# A minibinder on the sheet of a Sphingomonas PAS domain

The binder covered a largely nonpolar stretch of β-sheet, and the loops bordering it, on a PAS fold-4 domain-containing protein from Sphingomonas. Every structure and outcome described here was computed, not measured.

Target sequence: MAQLIYREVYSGAPTPFLLMTPEFEIIDANDAYLAATMRQRDSLAGRDMFQAFPDNPAVPGADGVANLRQSLTEARASGSRQIMNVQRYDVIDPEGQWTKRYWRPVNWPVRDKAGTVLALVHHVIDVTSEALVRESFGTEMLFRRADAACEKSQLLREETRRGLERLRLRRRPSAR

Starting binder, 64 residues: SNYSLLAYLVKGRPIVFAFDEENRLLYTFALPASVDVDDPEELAAAARARIEEHPDEGSLDAGR

Folding the sequences together gives this model.
Amino acid sequence: MAQLIYREVYSGAPTPFLLMTPEFEIIDANDAYLAATMRQRDSLAGRDMFQAFPDNPAVPGADGVANLRQSLTEARASGSRQIMNVQRYDVIDPEGQWTKRYWRPVNWPVRDKAGTVLALVHHVIDVTSEALVRESFGTEMLFRRADAACEKSQLLREETRRGLERLRLRRRPSAR
Amino acid sequence: SNYSLLAYLVKGRPIVFAFDEENRLLYTFALPASVDVDDPEELAAAARARIEEHPDEGSLDAGR
């Protein structure tokens, strides 16, 4: 059982993340992730990721679980960061109602020196406002942008396509 | 140090998350099992030393 052992952060980090075992058991999620998904920490720890966050049964063809499982499996297998295309993955609000959400996920493993995957990190950005604007353009527009954007643009809305990983690479984060 | 740190003990290894001054996640990494997790100053020092050894190995840079 993993345990929080040190915290020097005086406020919640704005970067939502969830930490899980290589077998997809939730270890913890930070306050930003809990707020974004409208969940309480106690309702998540120790649960299977996909039982805690199932697909909305009211959405025909919902594939949030399948796509996320595939990405996390690839992150674990390759040892590399996986940037996903925009994903529709609805969440349940505190009153028990499904709420439409679109996310830009990034997943990566944490490895020891021998290369063994100790954990997986799942980061998301809520892009629902942007995705709803794109829906107002109609299906044809989203299809055309999905084809082009898989190679060039951050406006990707493809449940089946990936964005360009290079656009997110940085060699050196700021430090003193 | 300019990093805020968060650590989890997972299967005997500290897993560290390091954040910049705007609390954007910059680094995630494991520390050796030899690090004394009951000594928070040693834990923090080991984490910062690890960052200084590999400052260009960021995990995510959503904020640049």

The binder's first strand paired with the target's edge strand, from Gln3 to Glu8. Its second strand lay across the target's Phe17, Leu19, Val110 and Val121, while its third strand and nearby loops gathered around the target's Trp108.

Each candidate carried two edits to the binder and was compared with the template, the best design up to that point. The template changed only when a candidate outranked it.

## 1. Asn23 and Ala30

Asparagine 23 to tyrosine, with alanine 30 to valine, ranked lower. Tyr23 stayed against the target's Ala13 and Pro14, and Val30 reached further onto target Val110, Asp112 and Leu118. The binder shifted, however, and a new backbone hydrogen bond from Tyr23 to target Thr15 merely replaced the one from binder Leu25.

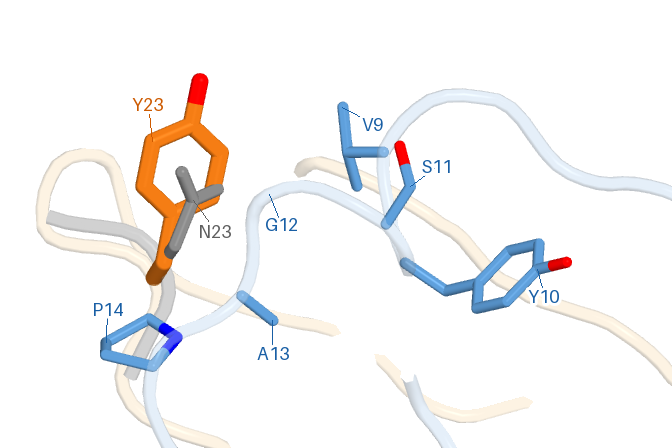
Asparagine 23 to tyrosine beside target Ala13 and Pro14, with the old side chain gray, the new one orange and target residues blue. Dashes in these pictures mark polar contacts in a single prediction; the discussion ignores those that don't recur across predictions.

## 2. Leu5 and Ser59

Leucine 5 to phenylalanine and serine 59 to leucine left the ranking about level. Phe5 still met target Tyr6 but lacked the backbone bond to target Glu8, and Leu59 left target Trp108. The repositioned binder also lost the salt bridge from its Arg48 to Glu8. The contacts did not explain why these losses cost so little.

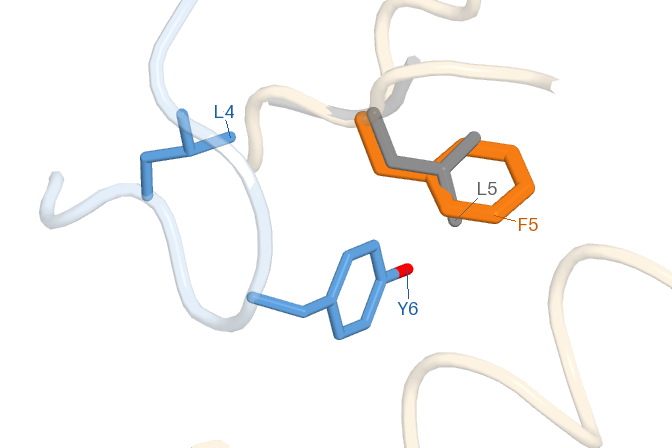
Leucine 5 to phenylalanine near target Leu4 and Tyr6, with the old binder overlaid on the new pose.

## 3. Tyr8 and Glu21

With tyrosine 8 to alanine and glutamate 21 to tryptophan, the candidate ranked far lower, and no reliable complex was predicted. Tyr8 had rested on target Leu4 and Leu19 and hydrogen-bonded to target Asp28, whereas Glu21 only grazed target Tyr10. Removing both ring and hydroxyl was the likelier cause, though the tryptophan may have contributed.

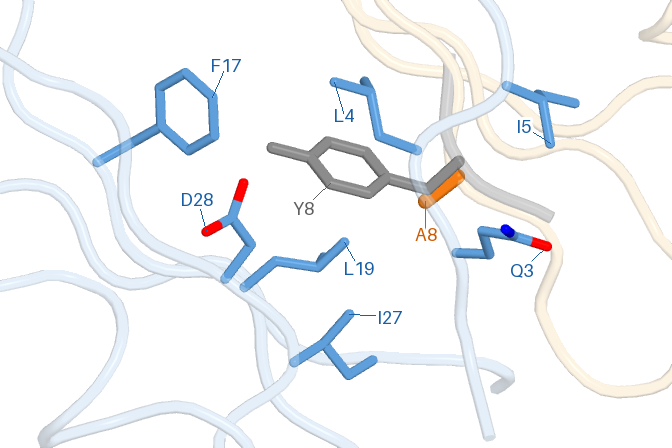
Tyrosine 8 to alanine near target Leu4, Leu19 and Asp28, overlaid on the template's pose.

## 4. Arg13 and Asn23

Arginine 13 to glutamine, together with asparagine 23 to glycine, ranked higher, and both edits entered the template. Gln13 gave up a salt bridge to target Asp112 but stayed on target Leu118. As the binder resettled, Gly23 exchanged contact with target Ala13 and Pro14 for backbone-to-backbone hydrogen bonding with target Thr15. Having no side chain, glycine may have let the loops approach more closely, although neither edit was tested alone.

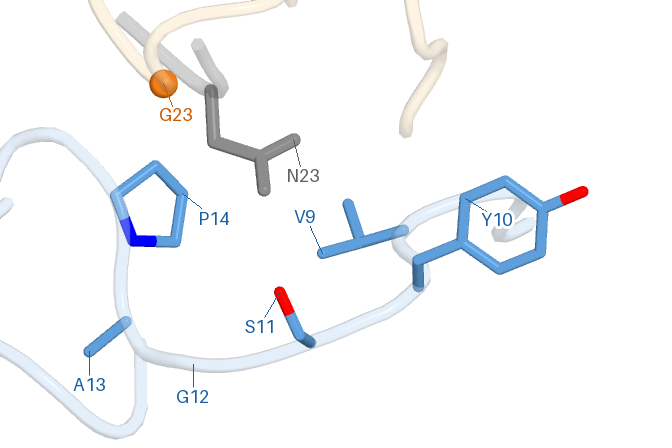
Asparagine 23 to glycine beside the target loop from Val9 to Pro14.

## 5. Leu9 and Leu25

Leucine 9 to threonine and leucine 25 to serine ranked far lower. Thr9 preserved the backbone bond to target Gln3 and the contact with target Ile5. Ser25, in contrast, lost leucine's hold on target Thr15 and Trp108, and binder Leu26 moved onto the tryptophan instead. Serine was probably too small and polar to fill that space.

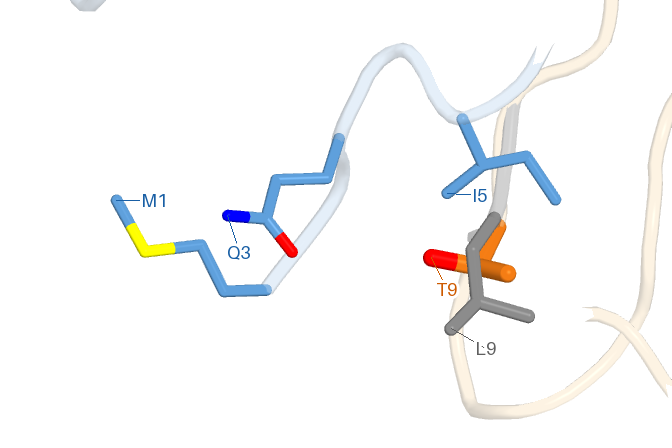
Leucine 9 to threonine near target Met1, Gln3 and Ile5.

## 6. Gln13 and Phe19

A lower rank followed glutamine 13 to methionine and phenylalanine 19 to isoleucine. Met13 added contact with target Asp112, but Ile19 touched target Pro14 in place of target Phe17, and binder Leu25 let go of target Thr15. Losing the ring-to-ring contact may have loosened this region.

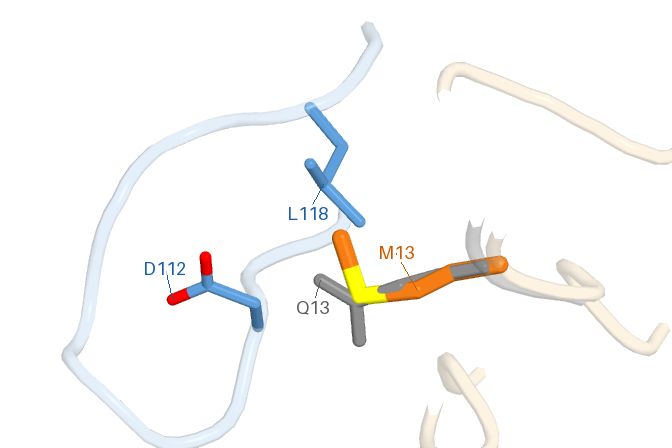
Glutamine 13 to methionine beside target Asp112 and Leu118.

## 7. Leu6 and Arg24

The candidate with leucine 6 to phenylalanine and arginine 24 to leucine ranked far lower. Position 24 remained peripheral. Phe6 kept target Arg7 but traded target Leu4 and Phe17 for Tyr10, and the displaced binder lost backbone bonds to target Ile5 and Glu8. The ring apparently fitted poorly where leucine had sat.

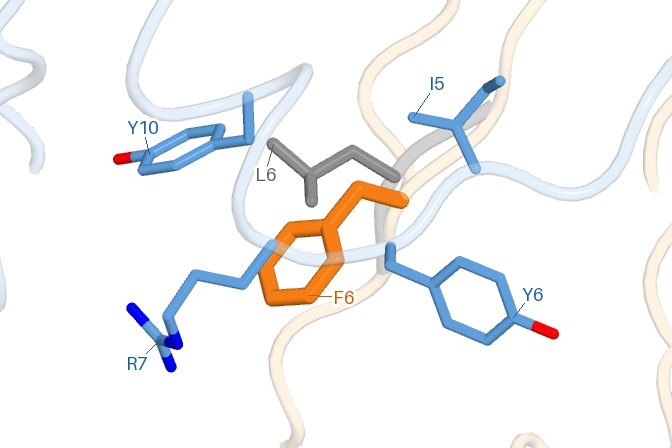
Leucine 6 to phenylalanine near target Arg7 and Tyr10, with the old binder overlaid on the new pose.

## 8. Phe17 and Phe29

Phenylalanine 17 to glutamate, paired with phenylalanine 29 to tyrosine, ranked far lower and gave no trustworthy placement. Binder Phe29 had only brushed target Val110, but binder Phe17 had covered the target's Phe17, Leu19 and Val121. Burying a carboxylate against such nonpolar groups is costly, which made the glutamate the main suspect.

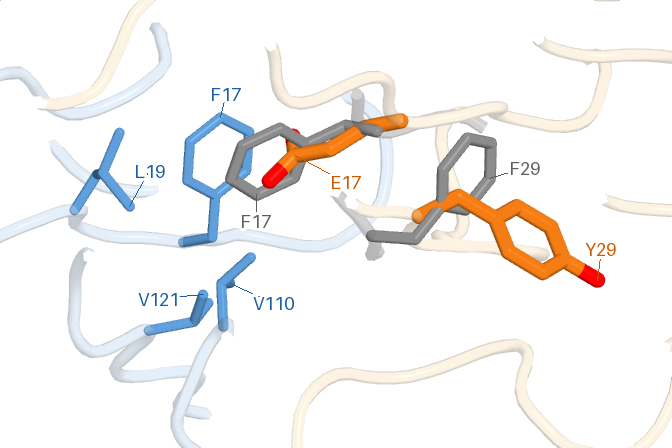
Phenylalanine 17 to glutamate and phenylalanine 29 to tyrosine near target Phe17, Leu19, Val110 and Val121, overlaid on the template's pose.

## 9. Phe17 and Leu25

Phenylalanine 17 to tyrosine and leucine 25 to phenylalanine also ranked far lower. Tyr17 kept the same partners, though it brought a hydroxyl to a nonpolar patch. Phe25 moved from target Trp108 toward target Val121 and His123, and binder Thr28 lost its hydrogen bond to Trp108. Either the hydroxyl or the extra bulk could have been responsible.

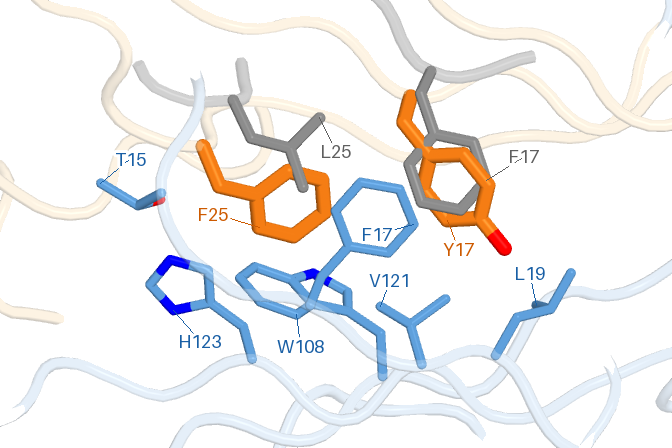
Leucine 25 to phenylalanine and phenylalanine 17 to tyrosine among target Phe17, Trp108, Val121 and His123.

## 10. Ile15 and Leu60

Isoleucine 15 to tyrosine, with leucine 60 to tyrosine, put the candidate far below the template. Tyr15 retained target Val110 but lost target Leu118. Tyr60 left the patch formed by target Val106, Trp108 and His123 for target Arg81, and the binder moved. Both sites seemed better suited to compact aliphatic groups.

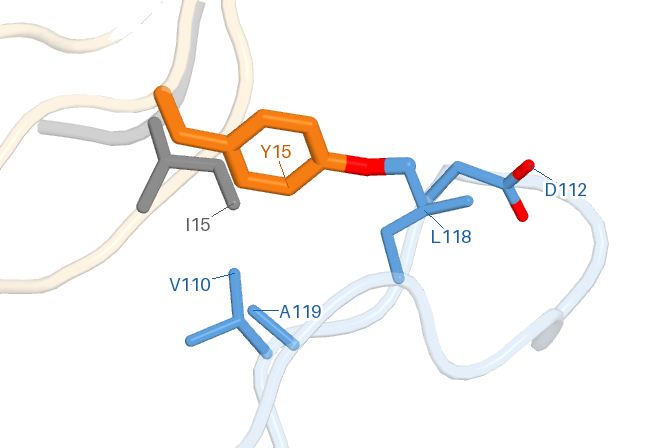
Isoleucine 15 to tyrosine near target Val110, Asp112 and Leu118.

## 11. Ser59 and Ala62

Serine 59 to leucine and alanine 62 to leucine ranked higher, and the template took on both. Leu59 lost serine's contact with target Trp108 and the backbone bond to target Arg81. Leu62, however, settled onto target Val106, Trp108 and His123, where alanine had made no lasting contact. This nonpolar cover was the likely source of the gain, since Leu59 had accompanied no improvement in candidate 2.

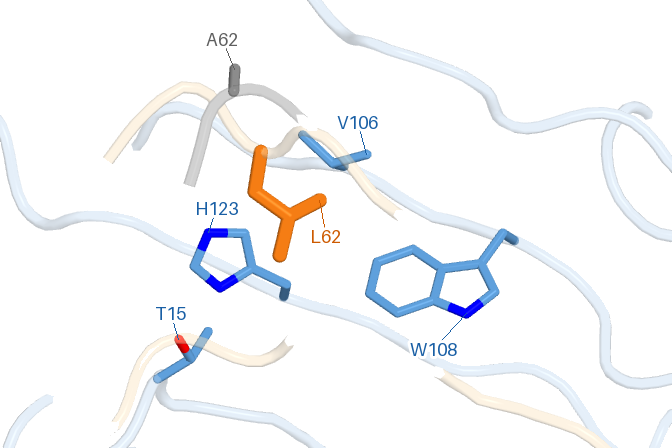
Alanine 62 to leucine beside target Val106, Trp108 and His123.

## 12. Leu5 and Leu9

Leucine 5 to asparagine and leucine 9 to tryptophan ranked far lower. The leucines had lain on target Tyr6 and Ile5 while their backbones bonded to target Glu8 and Gln3. Now Trp9 found no stable partner, and Asn5 lay against target Leu167, outside the original site. The strand pairing had apparently come apart.

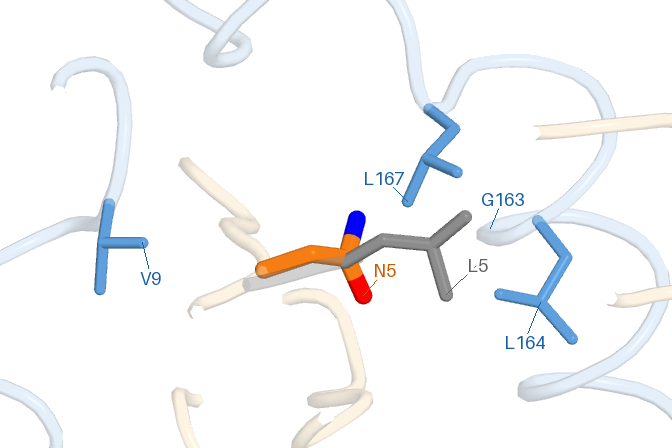
Leucine 5 to asparagine near target Val9, Leu164 and Leu167, with the old binder overlaid on the new pose.

## 13. Gly23 and Leu62

Glycine 23 to asparagine and leucine 62 to alanine, both reversions, ranked lower. Asn23 touched target Pro14 but lost the hydrogen bonding to target Thr15, and Ala62 vacated the patch around target Trp108. The result supported the value of Gly23 and Leu62 as a pair without separating their shares.

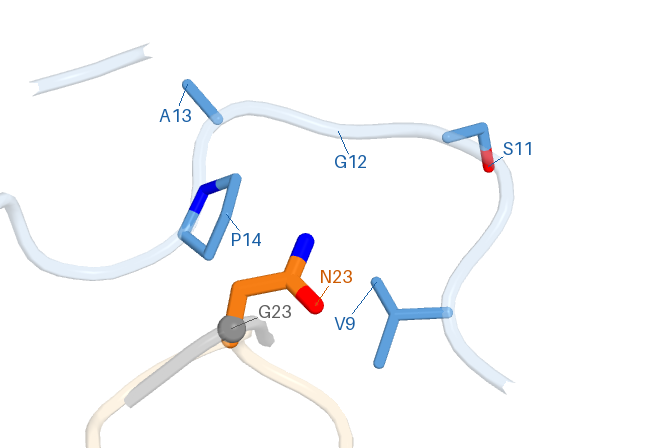
Glycine 23 to asparagine beside target Ala13 and Pro14.

## 14. Phe17 and Leu62

After phenylalanine 17 to glutamine and leucine 62 to methionine, the rank was far lower and the complex could not be modelled with confidence. Methionine is a mild substitute for leucine, so the polar amide facing target Phe17, Leu19 and Val121 seemed the more probable cause. If so, removing glutamate's charge was no remedy.

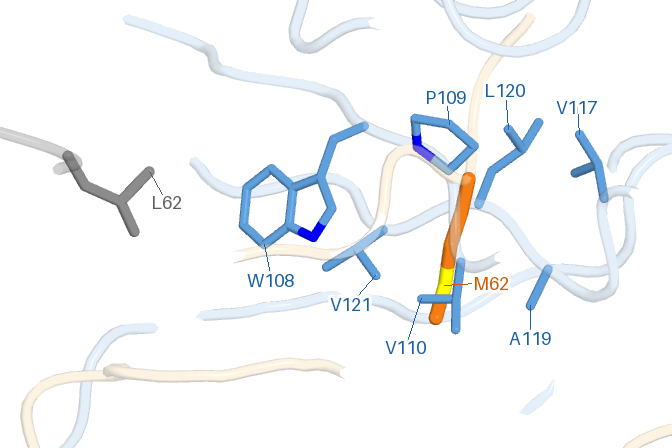
Leucine 62 to methionine near target Trp108, Val110 and Val121, overlaid on the template's pose.

## 15. Leu9 and Leu62

Leucine 9 to isoleucine, combined with leucine 62 to threonine, ranked lower. Ile9 lost target Gln3 and Ile5, and further backbone bonds along the strand broke as the binder slid. Thr62 only skimmed target His123, presumably too short and polar to replace leucine. Branching near the backbone could not alone explain the slippage, because Thr9 had kept its contacts.

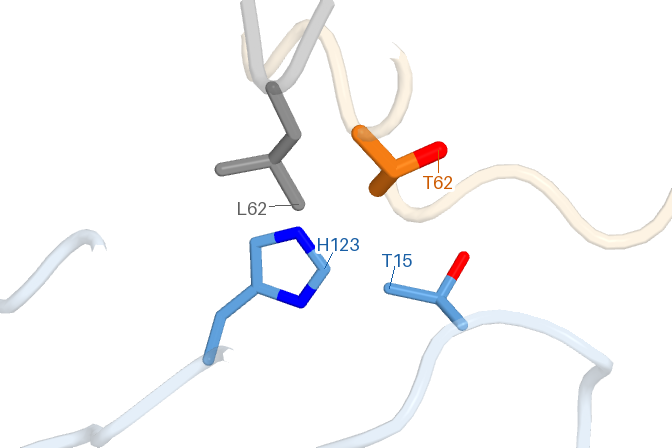
Leucine 62 to threonine near target Thr15 and His123, with the old binder overlaid on the new pose.

## 16. Val10 and Phe17

Valine 10 to tryptophan and phenylalanine 17 to tryptophan ranked far lower, with no dependable binding mode. Val10 had touched target Ala2, and binder Phe17 had occupied the nonpolar centre of the site. One or both indole rings may have been too large.

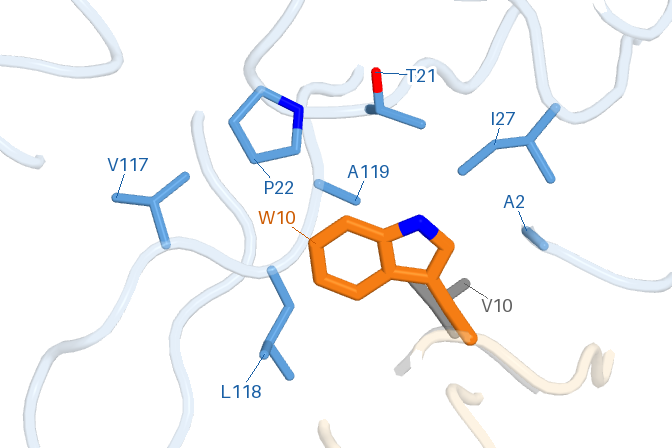
Valine 10 to tryptophan near target Ala2, Ile27 and Leu118.

## 17. Leu6 and Ala30

For leucine 6 to valine and alanine 30 to arginine, the rank was far lower and the binder's position uncertain. Leu6 had spanned target Leu4, Arg7 and Phe17, which valine might not reach. Ala30 had sat close to target Val110 and Arg111, where arginine could bring crowding or repulsion.

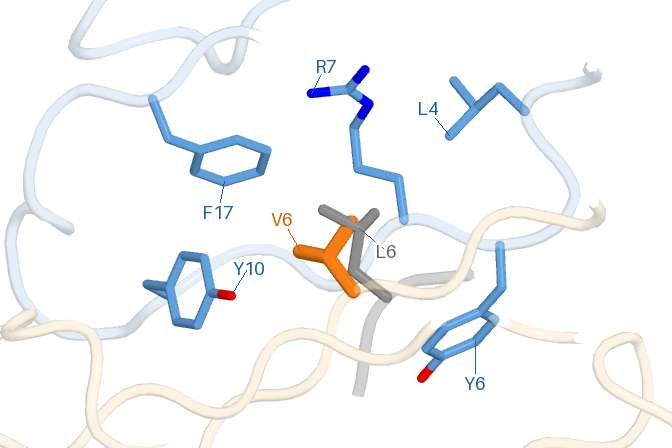
Leucine 6 to valine near target Leu4, Arg7 and Phe17.

## 18. Leu25 and Arg64

Leucine 25 to arginine, with arginine 64 to valine, ranked far lower. Position 64 made no persistent contact either way. Arg25 withdrew from target Thr15 and Trp108, and binder Gly23 lost its hydrogen bonding to Thr15. As with serine, a polar replacement seemed to unseat the loop.

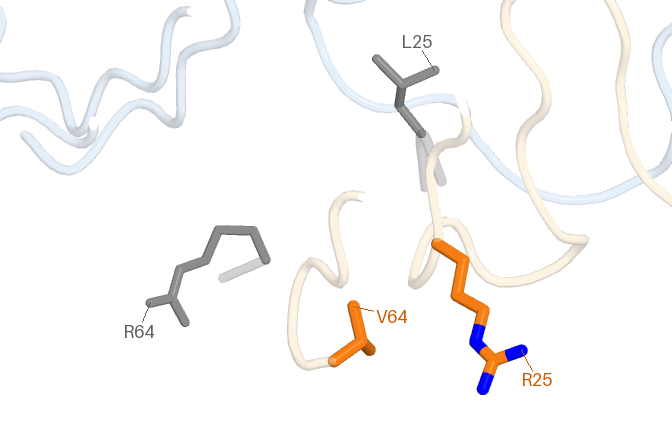
Leucine 25 to arginine and arginine 64 to valine, with the old binder overlaid on the new pose and no target residue close enough to draw.

## 19. Pro40 and Asp61

Proline 40 to isoleucine and aspartate 61 to tyrosine ranked lower. Ile40 still met target Tyr6, and Tyr61 lost only a faint contact with target Arg81. Binder Leu43 left target Ile5, while binder Leu59 gained target Trp108. These small changes offered no clear explanation.

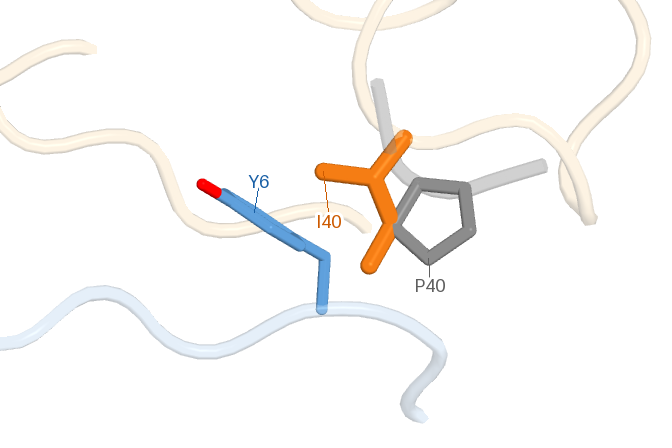
Proline 40 to isoleucine beside target Tyr6.

## The final design

Candidate 11 was the best overall. It carried Gln13, Gly23, Leu59 and Leu62, ranked far higher than the starting binder, and had a confidently predicted interface.

Final sequence: SNYSLLAYLVKGQPIVFAFDEEGRLLYTFALPASVDVDDPEELAAAARARIEEHPDEGLLDLGR

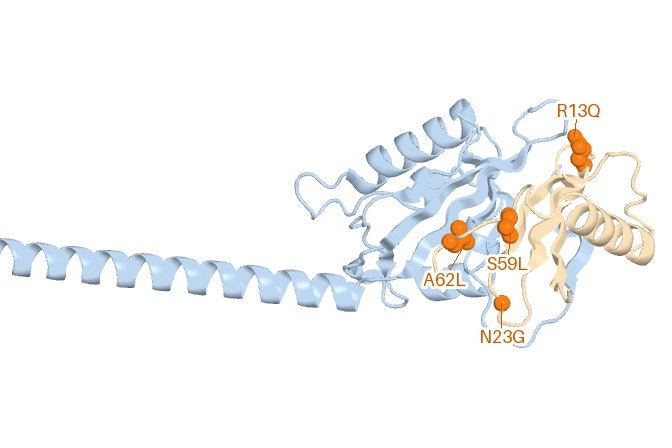
The final complex, with the target pale blue, the binder pale orange and the side chains that differ from the start as orange spheres.

## What this target wants from a binder

The predictions favored a strand paired along the target's edge from Gln3 to Glu8. Binder Leu5, Leu6 and Leu9 supplied medium-sized nonpolar side chains there, and Tyr8 offered a ring to target Leu19 and a hydroxyl to target Asp28. From the binder's helix, Pro40 and Leu43 covered target Tyr6, and Arg48 paired with target Glu8.

At the centre, they favored phenylalanine at binder position 17, flanked by Ile15 and Phe19. Every candidate that altered position 17 ranked far lower, as did every one that altered Leu25. Around target Trp108, leucines at binder positions 25, 60 and 62 were preferred, with Thr28 providing a hydrogen bond. Glycine at binder position 23 suited backbone bonding to target Thr15, and the salt bridge from position 13 appeared dispensable.

The changes to avoid were polar or charged groups on the nonpolar patches, large rings in place of fitted aliphatic side chains, and anything that disturbed the strand pairing. Because edits came in pairs, these preferences remain inferences, and whether any of the designs really binds is unknown.